# Redesigning a minibinder against a GmrSD N-terminal domain protein

The target was a GmrSD restriction endonucleases N-terminal domain-containing protein, possibly just one domain of it. Its binding site spanned helices and neighbouring strands and loops, with a hydrophobic patch bordered by charged side chains.

Target sequence: MSNRIRNAQIFDPRTGEYPVDMYIRWIIGGELDFDANYQREYVWGHEEQQAFLNVVISGFPIGSVALAKAPDWCSRELPYIEVVDGKQRLTTLKKFITNEIPIILADGPLYWRDMTRAEQLAFGRRPLPAIVLDEVTYKDRLAYFMAVNFTGVPQSEEHKRHVMQLMEAAQ

Starting minibinder, 70 residues: SEILDKDEQFDAYSAAFEFAEESGNPKANRPYQHLYDTGPKTDEEVARIAAEFLDEDEEEILEYLEEAAQ

Backbone model:
Amino acid sequence: MSNRIRNAQIFDPRTGEYPVDMYIRWIIGGELDFDANYQREYVWGHEEQQAFLNVVISGFPIGSVALAKAPDWCSRELPYIEVVDGKQRLTTLKKFITNEIPIILADGPLYWRDMTRAEQLAFGRRPLPAIVLDEVTYKDRLAYFMAVNFTGVPQSEEHKRHVMQLMEAAQ
Amino acid sequence: SEILDKDEQFDAYSAAFEFAEESGNPKANRPYQHLYDTGPKTDEEVARIAAEFLDEDEEEILEYLEEAAQ
Repeated sequence: MSNRIRNAQIFDPRTGEYPVDMYIRWIIGGELDFDANYQREYVWGHEEQQAFLNVVISGFPIGSVALAKAPDWCSRELPYIEVVDGKQRLTTLKKFITNEIPIILADGPLYWRDMTRAEQLAFGRRPLPAIVLDEVTYKDRLAYFMAVNFTGVPQSEEHKRHVMQLMEAAQ
Repeated sequence: SEILDKDEQFDAYSAAFEFAEESGNPKANRPYQHLYDTGPKTDEEVARIAAEFLDEDEEEILEYLEEAAQ
């Protein structure tokens, strides 16, 4: 009897256990394609940017991004990695490391250029895992994008307020 | 010859990238991602893999990694 669960499999992705520094190097090297035609444009403002950057520096887990790597990446011209999920986060990272935006700390704004090498390495050590799709078709990338971005049920504002009230009550 | 722990991995892989960058190698990022994709390894294995990707001398990379670990 055939395996009904195996037969239903569409994806066999791998995980990449990458530090933020990997993405920094990919951005500087021009290796990421942010502009696949199914992606929306960059829409994050100050609040979203700071929330993300503070997640990175505080050590809270950063949710995975999804990347599609070209099969001939060793010899392929740039770019060769398509961002399937995580464009907003990775574009925000690009803006930070290119000094377009700072991290706002208690003692003021901190730009990447003003960080010591030790601070840059500490930032780069933070984990940012990836789901990596090797040798997938355009149709598969669309299917993955749909599955990640349109199948969940968002938490309500009421539920968020409940948790915030619990946080205020906790020591 | 021992398997690098997580902190040692970051240091060694970053040093391999820096070696390639300082040498002006246009493919510096390629070994960096491959090192993470192939799991835990020793300094010798890092140097061997980086040398292969970069077409550079393995012993020079290994010496660079050992200096960076100080």

At the outset, binder helix 1 lay against target Pro19, Leu121 and Arg125, while helix 2 covered target Met22, Trp26 and Trp73. Every structure and binding effect described here was computed rather than measured.

## 1. S14Y, Q33M, A69N

When it came to S14Y, Q33M and A69N, predicted binding got better, and this design became the incumbent. On helix 1, binder Ser14 had only grazed target Asp21, whereas tyrosine reached Asp21, Arg25 and Leu121. On helix 2, Met33 gave up glutamine's hydrogen bonds to target Lys69 and Tyr80 and nestled against Tyr18, Met22, Trp26, Lys69 and Val132. Binder position 69 made no lasting contact. Extra buried surface plausibly helped, though no replacement was tested alone.

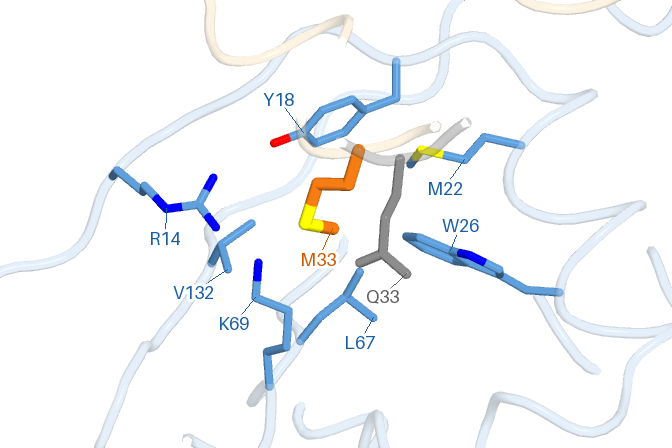
Q33M near target Met22, Trp26 and Lys69, with the old side chain gray, the new one orange and target residues blue. Each close-up shows one of several predicted models, with close polar atoms joined by dashes; a bond that most other predictions lack is treated as absent in the text.

## 2. K27R, M33A, Y36H

Engineered into the incumbent, K27R, M33A and Y36H loosened predicted binding drastically. No reliable complex emerged, leaving only the old contacts to reason from. Alanine probably left target Met22 and Trp26 poorly covered, and histidine offered a smaller, more polar ring to target Tyr18 and Pro19. The binder's loop residue Lys27 had merely brushed target Cys74.

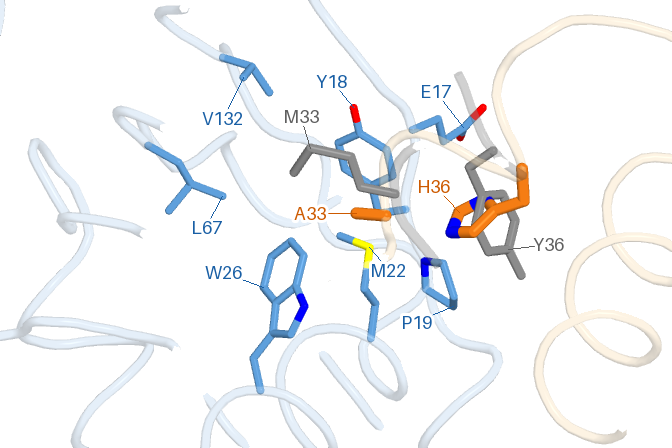
M33A and Y36H laid onto the incumbent's pose, near target Tyr18, Pro19, Met22 and Trp26.

## 3. D11N, F17W, M33A

My read on D11N, F17W and M33A: a large expected loss in affinity. The binder could not be placed with confidence. Neutralizing its Asp11 removed the charge that paired with target Arg125, tryptophan added bulk where Phe17 had met target Arg25, and alanine again stripped most of side chain 33. Any of these could have contributed.

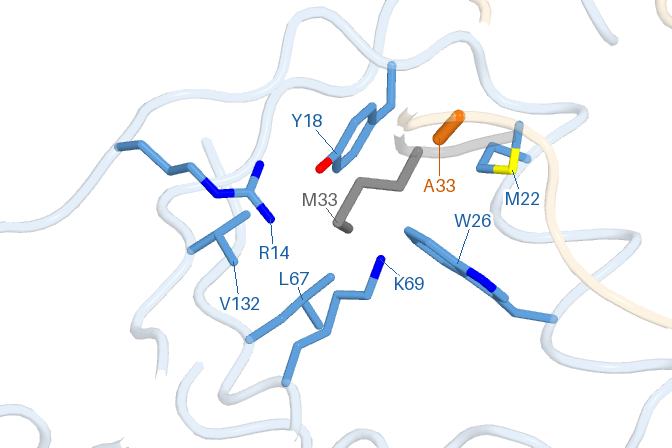
M33A among target Tyr18, Met22, Trp26 and Lys69.

## 4. D11Y, F17R, N29I, D37I

In the D11Y, F17R, N29I and D37I variant, modelled binding was far weaker than in the incumbent, with no dependable pose. Binder Asp11 and Asp37 had formed salt bridges with target Arg125 and Arg14, and Asn29 had hydrogen-bonded to target Glu31 and the Arg25 backbone. Their replacements lacked that chemistry, while the new Arg17 may have been repelled by target Arg25.

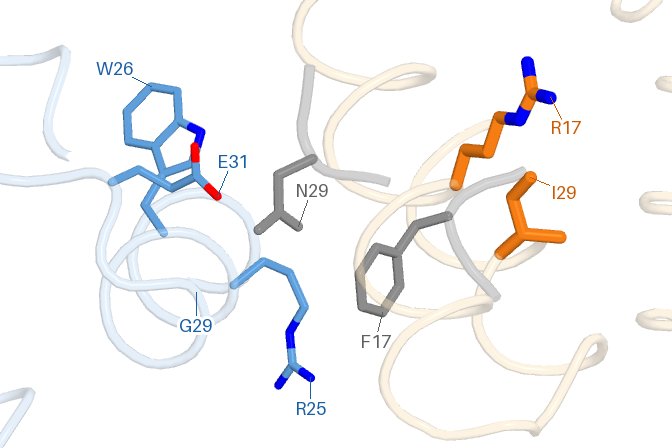
N29I and F17R superimposed on the incumbent's pose, beside target Arg25, Trp26 and Glu31.

## 5. K6A, Y14F, F17W, Y32K

The affinity forecast for K6A, Y14F, F17W and Y32K was a steep decline. Binder Lys6 had no stable partner, but Tyr14, Phe17 and Tyr32 had all leaned on target Arg25. Altering those three rings together may have spoiled the fit, although without a credible bound structure the contacts could not identify the cause.

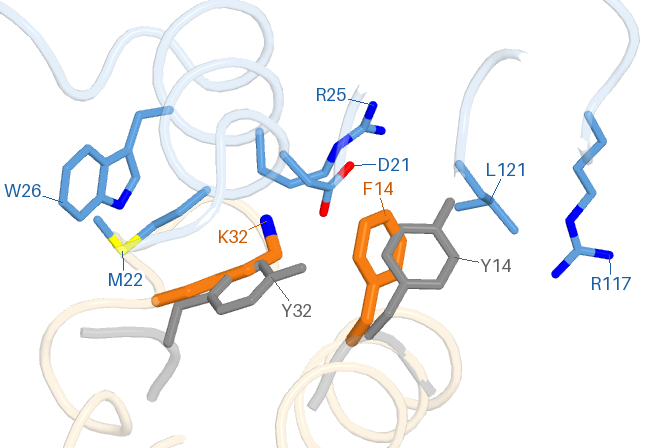
Y14F and Y32K laid onto the incumbent's pose, near target Asp21, Met22, Arg25 and Leu121.

## 6. K6Q, D7W, F17Y, D37N

With K6Q, D7W, F17Y and D37N, predicted binding got much worse, and no convincing complex formed. Two binder acids disappeared: Asp7, the partner of target Arg125, and Asp37, the partner of target Arg14. Asparagine keeps aspartate's shape without its charge, so I suspect electrostatics, though the bulky Trp7 or the hydroxyl added at binder position 17 could also have interfered.

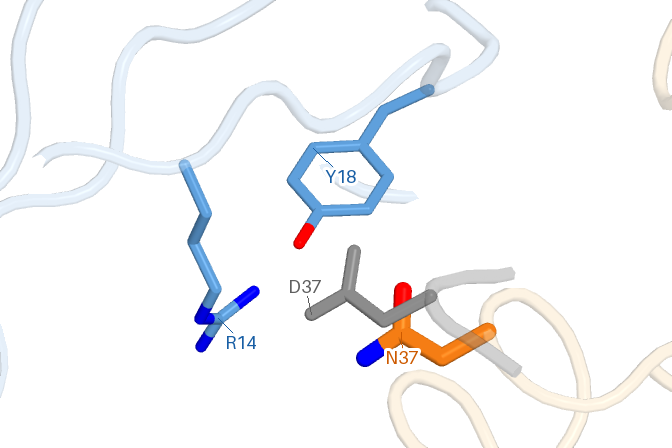
D37N beside target Arg14 and Tyr18.

## 7. D11T, Y32P, D37W

Built into the incumbent, D11T, Y32P and D37W sharply weakened computed binding. The pose was too uncertain to interpret. Acids facing target Arg125 and Arg14 were again gone, and proline, which lacks a backbone amide hydrogen, may have distorted binder helix 2 where it crossed target Met22.

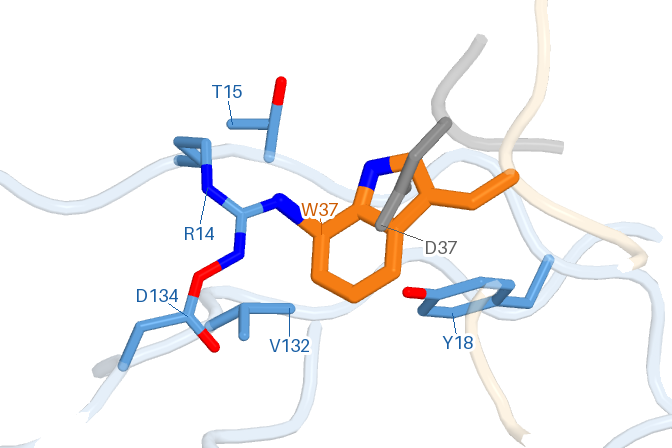
D37W near target Arg14, Tyr18 and Val132.

## 8. D7A, R30Y, D37E, F53V

For D7A, R30Y, D37E and F53V, my reading of the prediction was a large loss in affinity. Binder Arg30 had hydrogen-bonded to the backbone of target Trp73, Cys74 and Arg76, whereas tyrosine only skimmed that loop. On helix 3, Val53 lost phenylalanine's contact with target Trp73, and on helix 1, Ala7 could not pair with target Arg125.

Binder Glu37 still bridged to target Arg14 and added Lys69, while binder Lys6 found target Glu17. Those gains apparently could not offset the losses, most of which fell around the target's Trp73 loop.

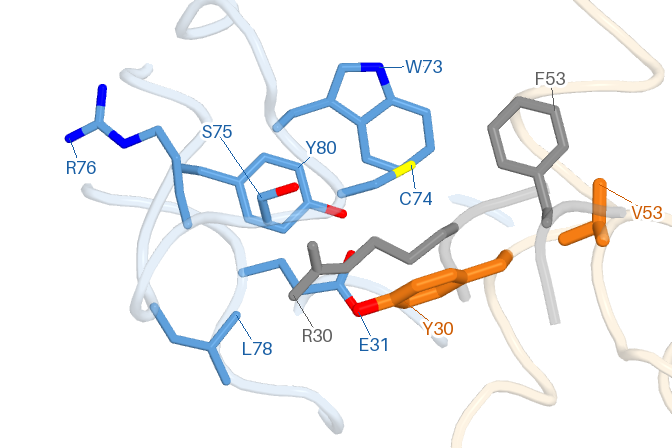
R30Y and F53V near target Trp73, Cys74, Arg76 and Tyr80.

## 9. E18Y, Y32F, M33D, D55N

The E18Y, Y32F, M33D and D55N variant was predicted to bind far more weakly than the incumbent, and gave no trustworthy pose. My main suspect was M33D, since burying a short, charged side chain against target Met22 and Trp26 should be costly. Y32F also removed the hydroxyl that had bonded to target Asp21, while binder Glu18 and Asp55 had made little or no contact.

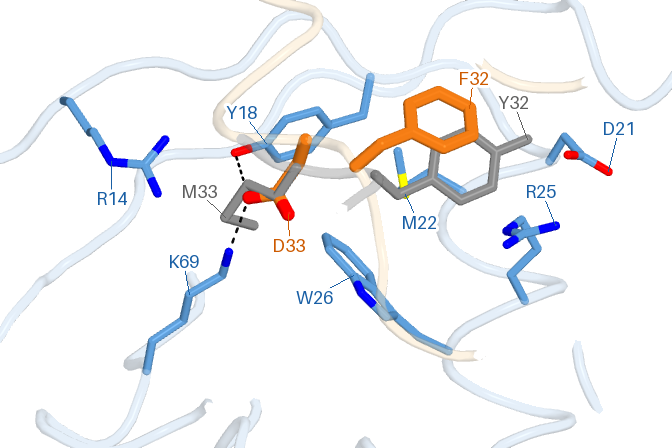
M33D and Y32F near target Asp21, Met22, Trp26 and Lys69.

## 10. F17M, Y36D, F53L

The computed verdict on F17M, Y36D and F53L was a major decline in affinity, with the binder's placement unresolved. Three binder rings were removed at once: Phe17 from target Arg25, Tyr36 from target Tyr18 and Pro19, and Phe53 from target Trp73. Flat aromatic faces suit such partners, and aspartate in particular seemed a poor substitute.

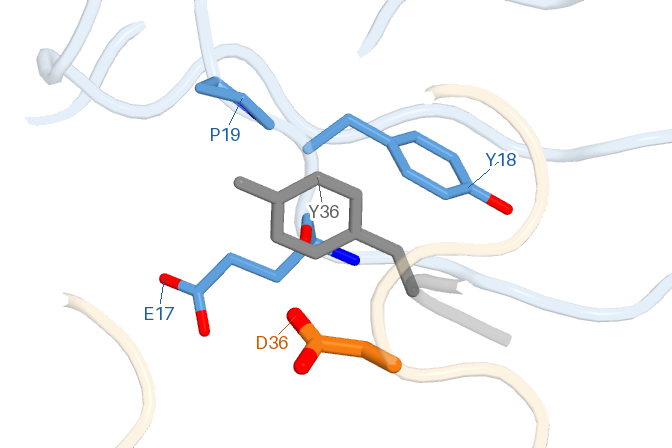
Y36D superimposed on the incumbent's pose, beside target Glu17, Tyr18 and Pro19.

## 11. Y14A, N29I, D37M

As for Y14A, N29I and D37M, predicted binding got far worse, so design 1 remained the incumbent. No clear pose emerged. Alanine presumably could not reach target Leu121, isoleucine could not reproduce binder Asn29's side-chain hydrogen bonds, and methionine had no charge to offer target Arg14.

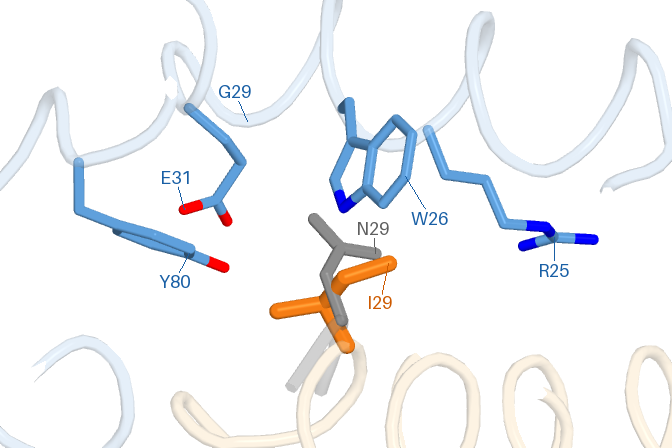
N29I near target Arg25, Trp26 and Glu31.

## 12. P31A, Y32L, M33Q, D55G

Introduced into the incumbent, P31A, Y32L, M33Q and D55G tightened predicted binding, and all four were carried forward. Binder Leu32 kept contact with target Met22 but lost tyrosine's hydrogen bond to Asp21, suggesting that bond was dispensable. The restored Gln33 touched target Trp73 and hydrogen-bonded to Trp26 and Tyr80.

Elsewhere, binder Lys6 and Asp37 gained salt bridges to target Glu17 and Lys69, while Arg30 lost its bridge to target Glu31. Binder positions 31 and 55 made no steady contact, so any contribution probably came through the shape of helix 2 or the loop after helix 3.

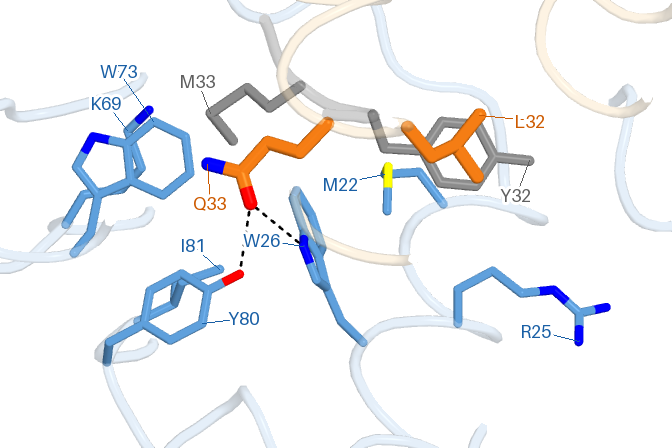
M33Q and Y32L among target Met22, Trp26, Trp73 and Tyr80.

## 13. A28P, Q33M, D43R, E56M

My read on A28P, Q33M, D43R and E56M: a predicted gain in affinity, making this the new incumbent. Binder Met33 traded glutamine's hydrogen bonds for packing against target Met22, Trp26, Lys69, Trp73 and Tyr80. The other replacements stayed off the interface, although Pro28 might have steadied the start of helix 2, where neighbouring Lys27 gained a hydrogen bond to the target's Cys74 backbone. Swaps in both directions at position 33 had now accompanied gains, so methionine alone could not take the credit.

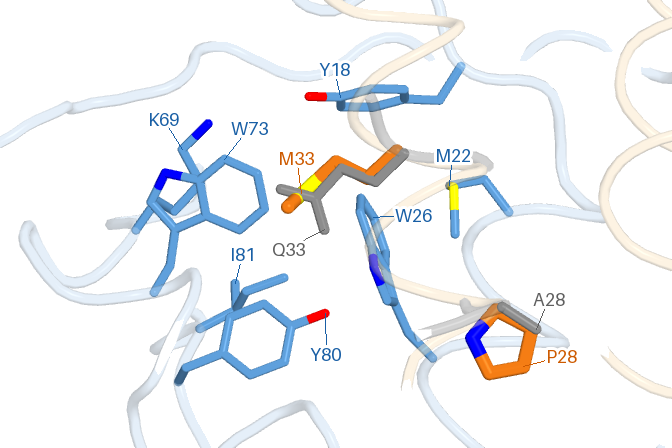
Q33M and A28P, shown with target Met22, Trp26, Lys69, Trp73 and Tyr80.

## 14. F10H, F17L, N29Y, Y36F

In the F10H, F17L, N29Y and Y36F variant, modelled binding was much weaker than in the incumbent. Binder Phe10 had filled a niche formed by target Pro19, Asp21, Leu121, Gly124 and Arg125, and histidine retained only Pro19 and Arg125. Binder Tyr14 also slipped off target Leu121. Tyr29 still lay against target Arg25 and Glu31, but without asparagine's hydrogen bonds. Because binder Leu17 and Phe36 kept their partners, positions 10 and 29 were the likelier causes.

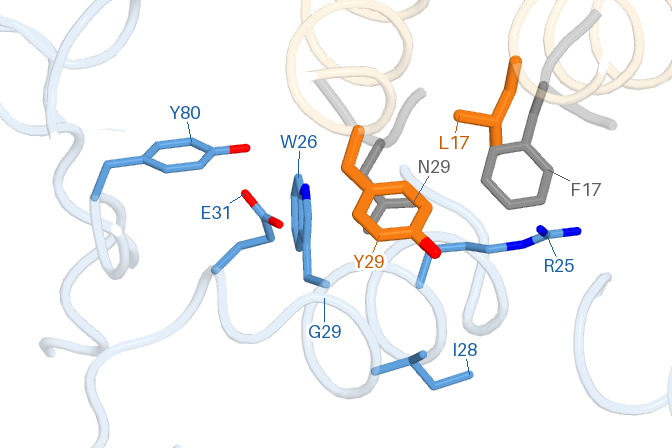
N29Y and F17L beside target Arg25, Gly29 and Glu31.

## 15. Y14F, L32K, V46T

The affinity forecast for Y14F, L32K and V46T showed no real departure from the incumbent, which was retained. Binder Phe14 kept tyrosine's contacts with target Asp21 and Leu121. Lys32 still touched target Met22 and gained a salt bridge to Asp21, perhaps offset by repulsion from nearby Arg25. Binder position 46 stayed off the interface. Design 5 had also contained Phe14 and Lys32, so its collapse probably involved its other replacements or its different background.

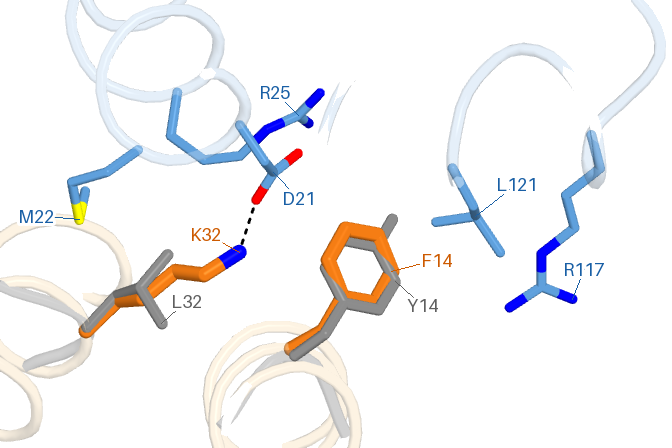
L32K and Y14F near target Asp21, Met22, Arg25 and Leu121.

## What this target wants from a binder

Design 13 was the best overall, with far better predicted binding than the start and a confidently modelled interface. It carried S14Y, A28P, P31A, Y32L, Q33M, D43R, D55G, E56M and A69N.

Final sequence: SEILDKDEQFDAYYAAFEFAEESGNPKPNRALMHLYDTGPKTREEVARIAAEFLGMDEEEILEYLEEANQ

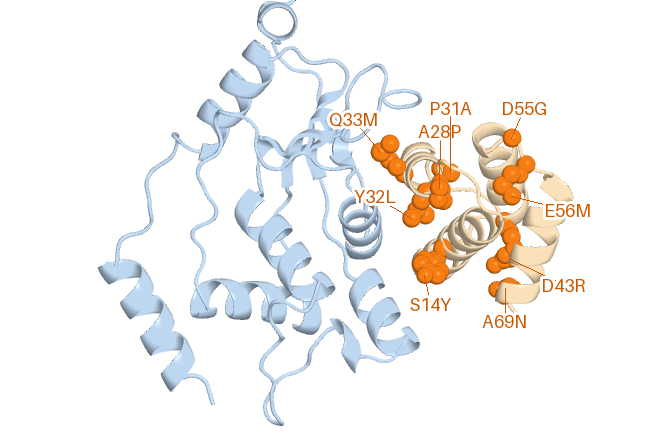
The final complex, with the target pale blue, the binder pale orange and side chains differing from the start as orange spheres.

Because replacements always came in groups, preferences at single positions remained inferences. At the centre, the predictions favored a long, uncharged side chain at binder position 33, methionine or glutamine, over target Met22 and Trp26. Around it they favored aromatic rings at binder positions 10, 14, 17, 36 and 53, while position 32 accepted tyrosine, leucine or, in one setting, lysine.

At the rim, they favored binder acids at 7 and 11 facing target Arg125, and at 37 facing target Arg14 and Lys69. Binder Lys6 and Glu18 added bridges to target Glu17 and Arg117, and binder Asn29 and Arg30 supplied hydrogen bonds to the target's backbone.

The predictions disfavored combinations that removed the acids at 7, 11 or 37, stripped the aromatic rings, replaced Asn29 or Arg30 with hydrophobic or aromatic residues, or placed proline at 32 or alanine or aspartate at 33.